Researcher: The target is RNA polymerase subunit sigma-70 from Methylobacteriaceae, possibly just one domain of it. Its site is a largely helical surface, and the binder is a nanobody, numbered sequentially along its chain.

Target sequence: MGRTDLSQWRAETDVVDRLVDGLLARDGQAQAEAVRAIPDADGAHRRVWERAFLLLSWHAAHGPD

Starting nanobody: QGQLVESGGGLVQPGGSLRLSCADAGDTFGSYILAWYRQAPGKERELVARILGGSFTVYADFVKGRFTISRDNAKSTLYLQMNSLKPEDTAMYYCARYSLSPSGDLLEYWGQGTRVTVSA

Co-folded model of the target and the binder:
Amino acid sequence: MGRTDLSQWRAETDVVDRLVDGLLARDGQAQAEAVRAIPDADGAHRRVWERAFLLLSWHAAHGPD
Amino acid sequence: QGQLVESGGGLVQPGGSLRLSCADAGDTFGSYILAWYRQAPGKERELVARILGGSFTVYADFVKGRFTISRDNAKSTLYLQMNSLKPEDTAMYYCARYSLSPSGDLLEYWGQGTRVTVSA
């Protein structure tokens, strides 16, 4: 991952949150809306999906005992 | 490195209610996973509730609808509303935050805990 401006990171964080919510709810419309909201910045699409996937993977590995 | 501060614990009778708060004094890179854990004397720490993404929640089976996790992003505060409390809920309650850094590291932060005692 290259250098990321903090404002860009924060904007992408909001999209990651929306995407994760949509994925966990199995809500295809919410997922599509989140993907459309990904900023048009170099690498933003890759970063958003990588962050979402990492959070979902952590969640799957750390379920309630 | 952020600092989490829990409050709202105390002594309450069975059937009573408490609302725990966890203030996030650090603003690192946004918190995607927030959780409450508890540890009773002589027992292992166990998950109580987790919230991730914007609003997705998970509860331990023992909660059985009695507790509600929520967050107020404007106040950087996590809550646990605890209703219908039982003596078995007596424990130290800890909040935890798992945050992603820009480098992709998952950073773990814990508070010092707040004590909940449920007894007649």

How do they meet?

Modeller: All structures and outcomes here are computed predictions, untested by experiment. The binder's CDR1 loop reaches target Leu6, Trp9, Leu55 and Trp58. CDR2 covers target Asp21, Leu24 and the stretch from Trp58 to Pro64, while CDR3 meets target Trp9, Arg51, Leu54, Leu55 and Trp58.

Researcher: The first candidate changes binder glycine 54 to lysine and phenylalanine 56 to arginine. In CDR2, the glycine backbone hydrogen-bonds to target Asp21, and the phenylalanine rests on target Leu24. Does binding weaken or strengthen?

Modeller: It is predicted to weaken, so the starting design remains the parent sequence. The variant cannot be placed reliably, leaving no contacts to explain why.

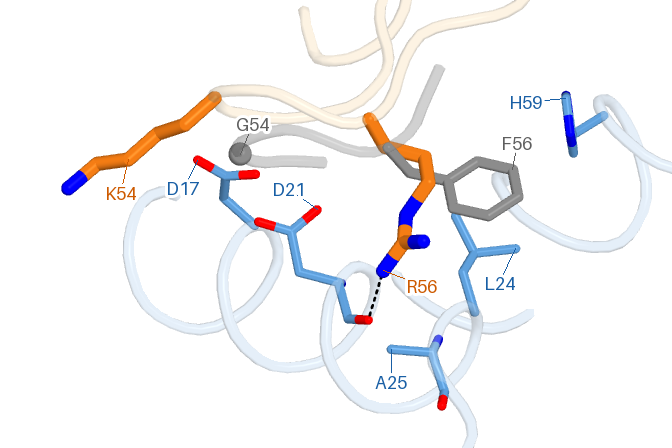
Glycine 54 to lysine and phenylalanine 56 to arginine, with old side chains gray, new ones orange, and target residues, including Asp21 and Leu24, blue. In every panel, a dashed line is a polar contact in that particular model; the description keeps to bonds found in a majority of the models.

Researcher: Take phenylalanine 29 to tyrosine in CDR1 and serine 101 to leucine in CDR3. The phenylalanine contacts target Leu6 and bonds through its backbone to target Trp9, which the serine grazes. Would this variant lose grip?

Modeller: No, its predicted grip tightens, and it becomes the parent sequence. Binder Tyr29 keeps the backbone bond without the packing, and Leu101 only grazes target Trp9. These contacts don't explain the gain.

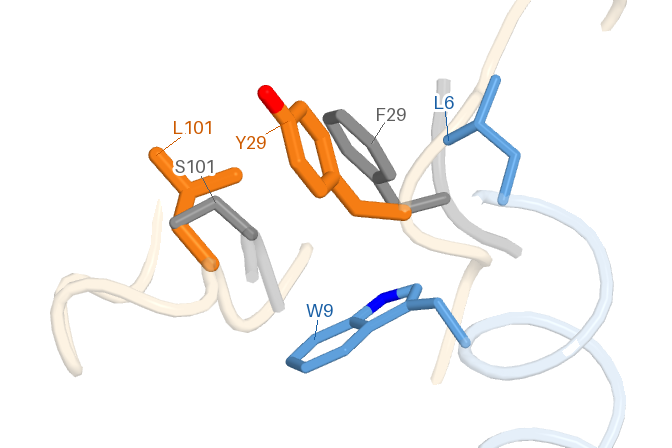
Phenylalanine 29 to tyrosine and serine 101 to leucine, with target Leu6 and Trp9.

Researcher: How do threonine 28 to leucine and glycine 53 to lysine affect the bound state? The threonine brushes target Leu6 and Arg10, and the glycine brushes target Asp17, Val20 and Asp21.

Modeller: The modelled bound state is destabilised, so neither stays. Binder Leu28 bonds through its backbone to target Arg10, and Lys53 forms salt bridges with target Asp14 and Asp17. However, binder Leu52 leaves target His59, and binder Gly54 loses a backbone bond to target Asp17. The salt bridges may not repay that rearrangement.

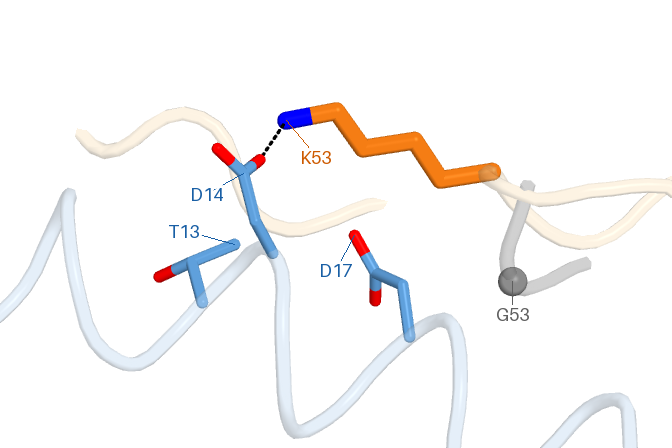
Glycine 53 to lysine near target Asp14 and Asp17, with the old binder laid onto the new pose.

Researcher: Is tyrosine 29 to phenylalanine, with leucine 52 to isoleucine and aspartate 105 to valine, an upgrade? The tyrosine backbone bonds to target Trp9, the leucine contacts target Leu24 and His59, and the aspartate has no lasting partner.

Modeller: No, it's a predicted downgrade, and the parent sequence stands. Binder Phe29 lies against target Trp9 without the bond, and Ile52 trades target Leu24 for Leu55. Val105 stays clear. Either altered contact could be responsible.

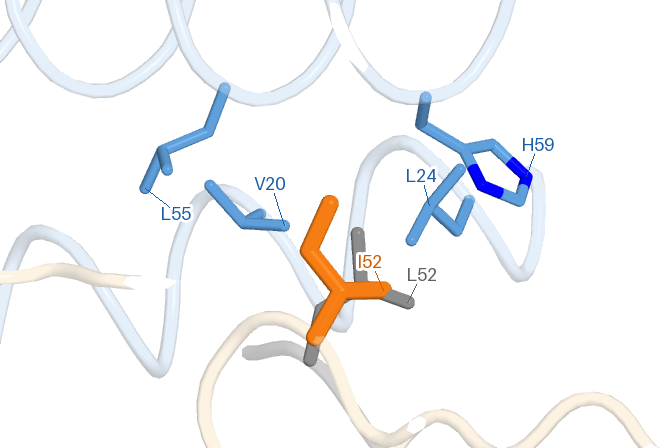
Leucine 52 to isoleucine, with target Leu24, Leu55 and His59.

Researcher: Suppose tyrosine 29 to phenylalanine comes with leucine 101 to glycine. Both old residues meet target Trp9, by a backbone bond and a faint touch respectively. Weaker or stronger?

Modeller: Binding is computed to weaken, so both are dropped. Binder Phe29 keeps the bond and nestles against target Leu6 and Trp9, but Gly101 makes no lasting contact and binder Pro102 leaves that tryptophan. Glycine may make CDR3 too flexible.

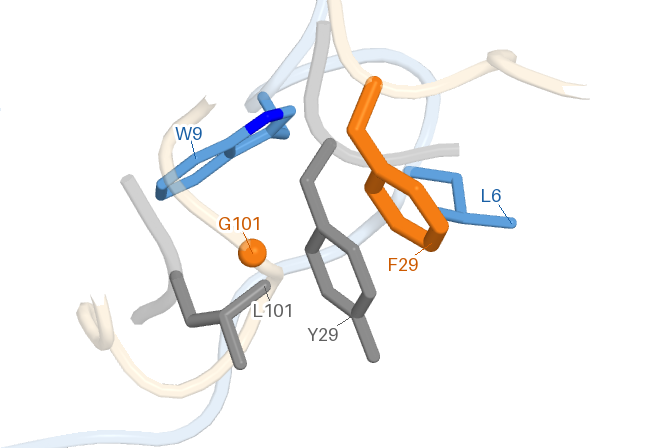
Tyrosine 29 to phenylalanine and leucine 101 to glycine, with target Leu6 and Trp9.

Researcher: Would tyrosine 29 to glutamate, arginine 50 to tryptophan and glycine 54 to alanine cost grip? The tyrosine bonds to target Trp9, the arginine lies on target Trp58 and bonds to the His62 backbone, and the glycine bonds to target Asp17 and Asp21.

Modeller: Yes, the predicted grip loosens greatly, and the parent sequence stays. No dependable arrangement emerges. Tryptophan may be unable to replace arginine's long polar reach, but that mutation isn't isolated.

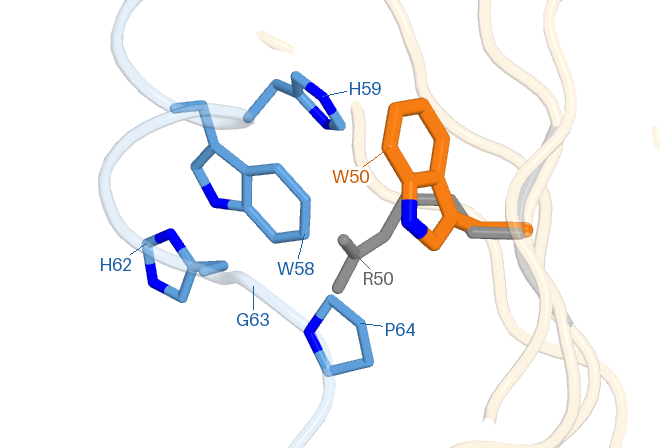
Arginine 50 to tryptophan, laid onto the earlier design's pose near target Trp58, His59 and His62.

Researcher: What happens to the bound state with serine 55 to glycine, phenylalanine 56 to tyrosine and leucine 106 to phenylalanine? The serine bonds to target Asp21 through backbone and side chain, the phenylalanine contacts target Leu24, and the CDR3 leucine contacts target Trp58.

Modeller: It is predicted to be stabilised, making this the parent sequence. The binder's Gly55 and Tyr56 backbones bond to target Asp21. Tyr56 covers target Leu24 and Ala25, and Phe106 spans target Leu55 and Trp58. Binder Ser31 and Arg50 gain bonds to target Asp17 and His59 respectively, though binder Leu52 and Gly54 lose contacts. Broader ring coverage of nonpolar surface may help, but the credit belongs to the set.

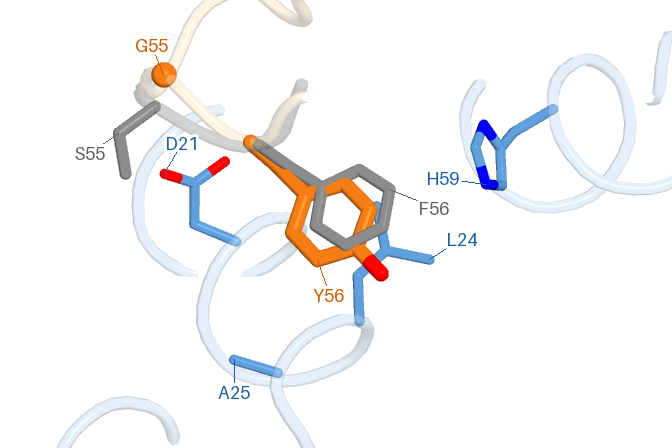
Serine 55 to glycine and phenylalanine 56 to tyrosine, with target Asp21, Leu24 and Ala25.

Researcher: Binder Tyr29 now only skims target Trp9 and Arg10, while Tyr56 holds target Asp21, Leu24 and Ala25. Is tyrosine 29 to phenylalanine with tyrosine 56 to glycine an upgrade?

Modeller: No, it's a large predicted downgrade and isn't kept. Binder Phe29 contacts target Leu6 and bonds to Trp9. Gly56 retains its backbone bond but has no side chain to cover target Leu24 and Ala25, which is probably the costly part.

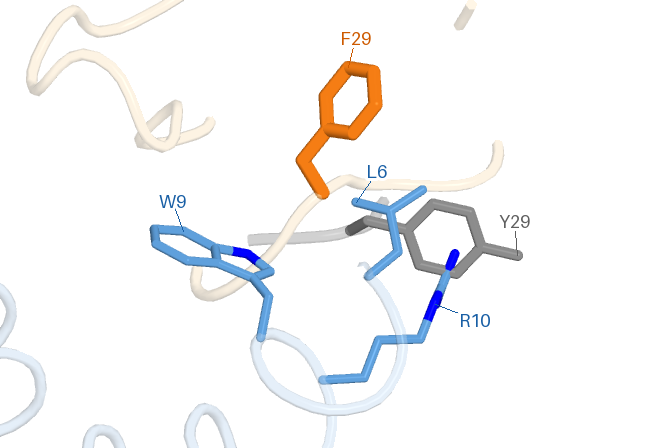
Tyrosine 29 to phenylalanine, with target Leu6, Trp9 and Arg10.

Researcher: Pair tyrosine 29 to phenylalanine with tyrosine 32 to isoleucine instead. The first tyrosine skims target Trp9 and Arg10; the second, also in CDR1, has no regular target partner. Does binding weaken or strengthen?

Modeller: It is predicted to strengthen, and both mutations enter the parent sequence. Binder Phe29 settles against target Leu6, a good nonpolar match. Ile32 stays off the target, so any contribution from it is presumably indirect.

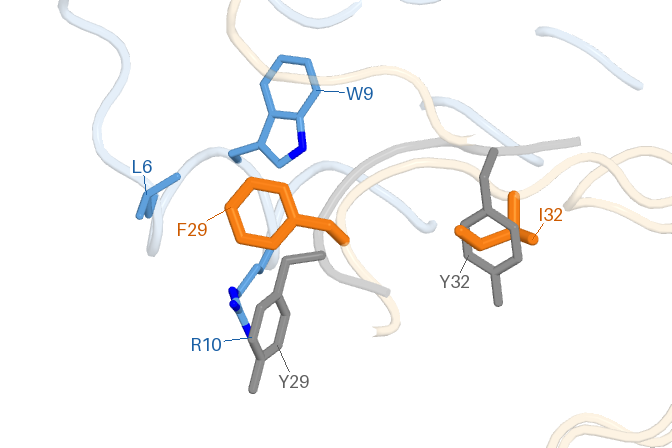
Tyrosine 29 to phenylalanine and tyrosine 32 to isoleucine, with target Leu6, Trp9 and Arg10.

Researcher: Would isoleucine 33 to valine with phenylalanine 106 to leucine lose grip? Both old residues contact target Leu55 and Trp58, and the phenylalanine also reaches target Leu54.

Modeller: Yes, the modelled grip loosens, so neither is retained. Both smaller side chains hold only target Trp58, suggesting that this hydrophobic patch needs more bulk to cover it.

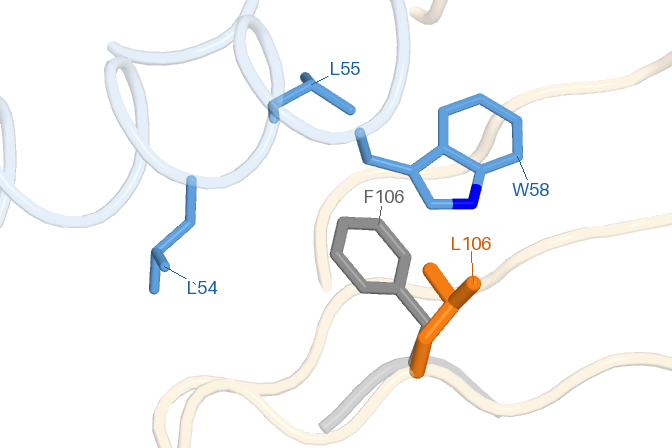
Phenylalanine 106 to leucine, with target Leu54, Leu55 and Trp58.

Researcher: How does the bound state respond to valine 58 to histidine and serine 103 to methionine? The valine sits against target His59 and Pro64, and the serine has no persistent contact.

Modeller: It is strongly destabilised in the prediction, and the parent sequence holds. Binder His58 keeps the same partners, Met103 finds none, and binder Tyr56 loses target Ala25. A polar ring may suit that spot poorly, but the contacts hardly explain so large a drop.

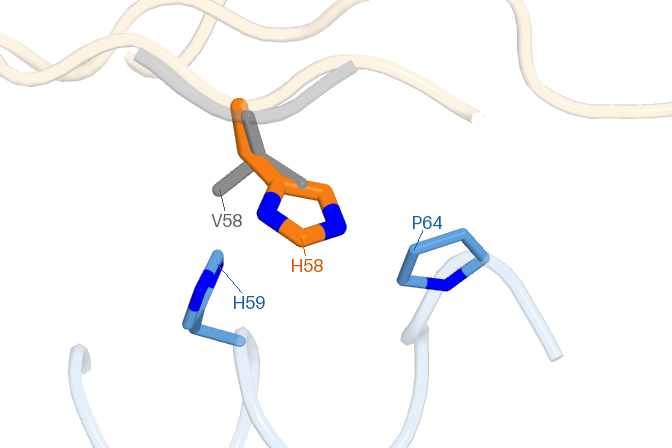
Valine 58 to histidine, with target His59 and Pro64.

Researcher: Consider arginine 50 to histidine, tyrosine 56 to methionine and leucine 100 to glutamine. On the target, the arginine engages Trp58, His59 and His62; the tyrosine Asp21, Leu24 and Ala25; and the leucine Arg51, Leu54 and Leu55. Is this candidate an upgrade?

Modeller: No, it's a steep computed downgrade and is set aside. Binder His50 keeps only target Trp58, and Met56 only target Leu24. Gln100 hydrogen-bonds to target Arg51 but leaves the leucines. The new bonds probably cannot offset such widespread losses.

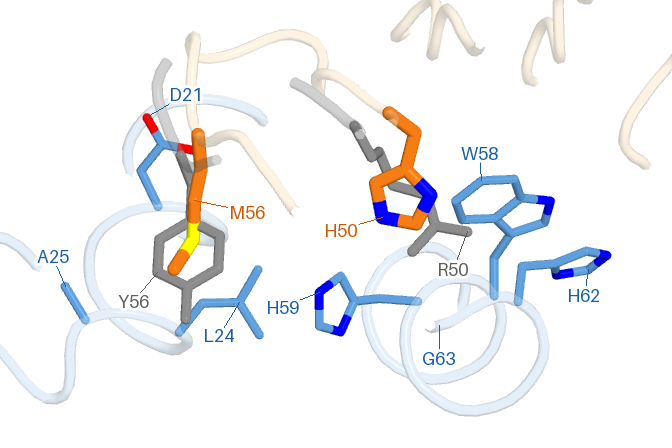
Arginine 50 to histidine and tyrosine 56 to methionine, with target Leu24, Trp58 and His62.

Researcher: Do leucine 52 to isoleucine and glycine 55 to serine weaken or strengthen binding? The leucine now just brushes target Val20, Asp21, Leu24 and His59, and the glycine backbone bonds to that aspartate.

Modeller: Predicted binding weakens, leaving the parent sequence unchanged. Binder Ile52 meets target Leu55 and His59, Ser55 adds a side-chain bond to target Asp21, and binder Gly54 gains backbone bonds. The added contacts don't account for the decline.

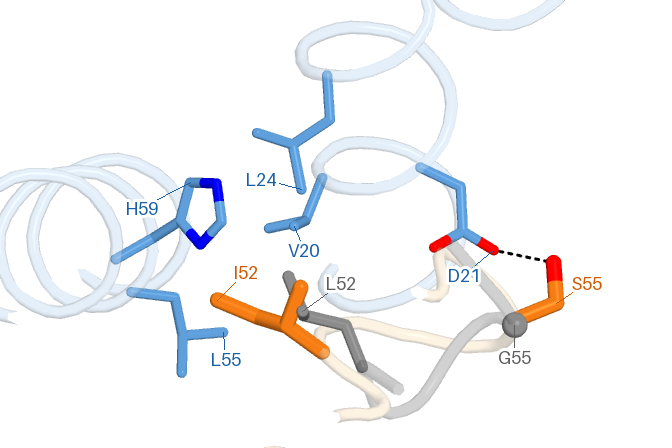
Leucine 52 to isoleucine and glycine 55 to serine, with target Asp21, Leu55 and His59.

Researcher: Would glycine 55 to alanine, proline 102 to aspartate and serine 103 to threonine cost grip? The glycine bonds to target Asp21, the proline rests on target Trp9, and the serine lacks a stable partner.

Modeller: Yes, grip is expected to loosen sharply, so none carries forward. Those contacts persist, but binder Ser31, Arg50 and Tyr56 lose their bonds to target Asp17, His59 and Asp21 respectively, despite gains at binder Leu52 and Gly54. Replacing glycine and proline may reshape the loops.

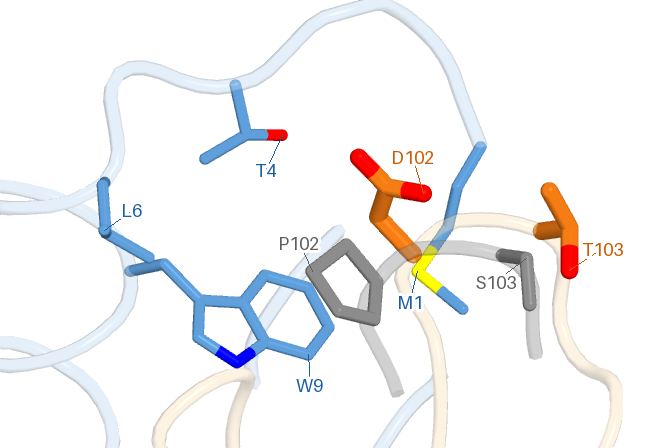
Proline 102 to aspartate and serine 103 to threonine, with target Leu6 and Trp9.

Researcher: How would you characterise the bound state after serine 31 to threonine and leucine 52 to isoleucine? The serine bonds to target Asp17 and contacts target Leu55; the leucine grazes target Val20, Asp21, Leu24 and His59.

Modeller: As modelled, it is greatly destabilised, and both are discarded. Binder Thr31 lacks the aspartate bond, and Tyr56 loses its bond to target Asp21. Thr31 and Ile52 both press on target Leu55 while binder Leu100 leaves it, which suggests crowding.

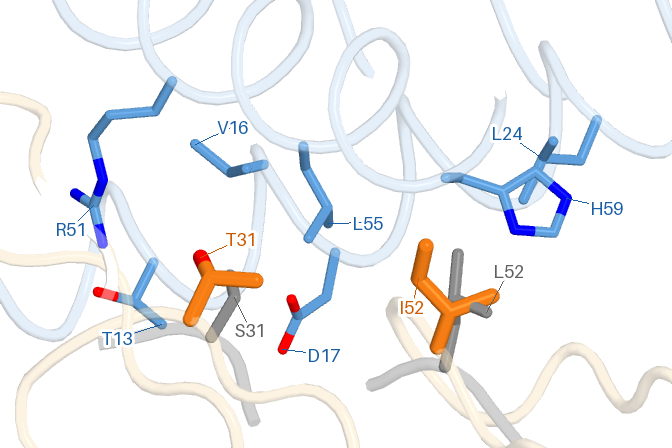
Serine 31 to threonine and leucine 52 to isoleucine, with target Asp17, Leu55 and His59.

Researcher: Is proline 102 to threonine with glycine 104 to serine an upgrade? The proline lies on target Trp9, and the glycine skims target Leu54.

Modeller: No, it's a predicted downgrade, so the parent sequence stays. Both new residues merely skim target Leu54. Losing proline's ring against the tryptophan is a plausible cause.

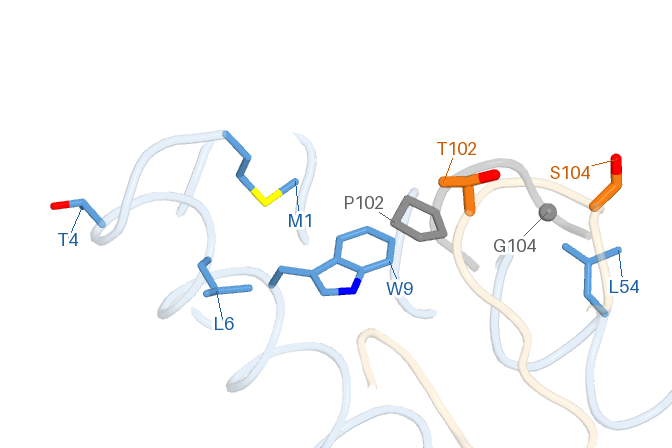
Proline 102 to threonine and glycine 104 to serine, with target Trp9 and Leu54.

Researcher: Take arginine 50 to methionine and tyrosine 56 to lysine. The arginine engages target Trp58, His59 and His62, and the tyrosine target Asp21, Leu24 and Ala25. Weaker or stronger?

Modeller: Far weaker by prediction, and neither is kept. The binder's position is too uncertain to read contacts from, although methionine cannot supply arginine's side-chain hydrogen bonds, and lysine may suit the nonpolar patch poorly.

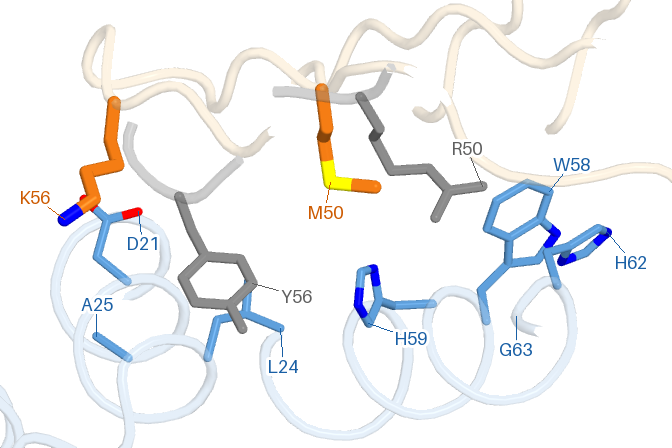
Arginine 50 to methionine and tyrosine 56 to lysine, with target Leu24, Trp58 and His62.

Researcher: Would phenylalanine 29 to leucine, serine 31 to lysine and glycine 53 to aspartate cost grip? On the target, the phenylalanine contacts Leu6, the serine meets Asp17 and Leu55, and the glycine brushes Asp17.

Modeller: Yes, the computed grip loosens greatly, and the candidate is dropped. It has no trustworthy placement. Lysine may be too large for the serine's space, and the new aspartate may repel target Asp17.

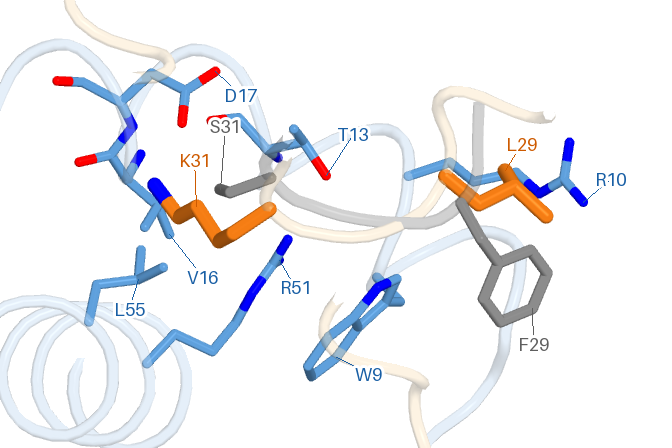
Serine 31 to lysine and phenylalanine 29 to leucine, laid onto the earlier design's pose near target Trp9, Asp17 and Leu55.

Researcher: Which design comes out best overall?

Modeller: The predictions favor this sequence: QGQLVESGGGLVQPGGSLRLSCADAGDTFGSIILAWYRQAPGKERELVARILGGGYTVYADFVKGRFTISRDNAKSTLYLQMNSLKPEDTAMYYCARYSLLPSGDFLEYWGQGTRVTVSA

It carries tyrosine 32 to isoleucine, serine 55 to glycine, phenylalanine 56 to tyrosine, serine 101 to leucine and leucine 106 to phenylalanine, with position 29 back at phenylalanine. Its predicted binding is far better than the starting design's, with moderate confidence in the interface.

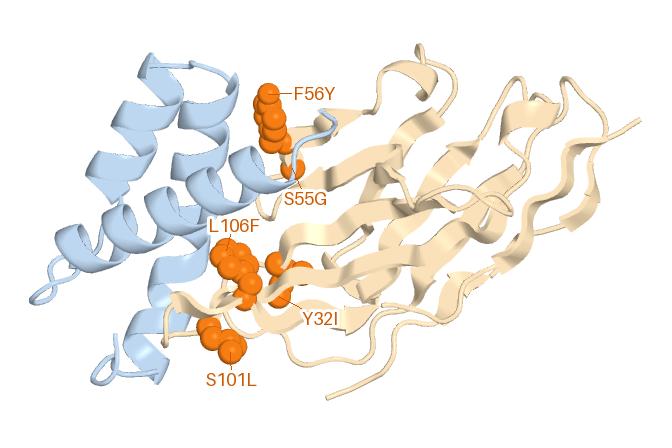
The whole final complex, with the target pale blue, the binder pale orange, and side chains that differ from the start as orange spheres.

Researcher: What does this target want from a binder?

Modeller: Because the mutations come in groups, individual preferences are inferences. The predictions favor substantial hydrophobic side chains over target Leu54, Leu55 and Trp58, supplied by binder Ile33, Tyr98, Leu100 and Phe106. Around that core, they favor rings: binder Tyr56 on target Leu24 and Ala25, Phe29 on target Leu6, and Pro102 on target Trp9. Compact, nonpolar binder Val58 suits target His59 and Pro64.

For polar contacts, they favor a small serine at binder position 31 for target Asp17, a long arginine at 50 for target His59 and His62, and glycine at 55, whose backbone joins that of Tyr56 in bonding to target Asp21.

They disfavor shrinking the hydrophobic core or making it polar, removing the rings at binder positions 56 and 102, placing isoleucine at 52, and adding charge at 53, 54 or 56. Extra hydrogen bonds or salt bridges alone are no assurance of better predicted binding.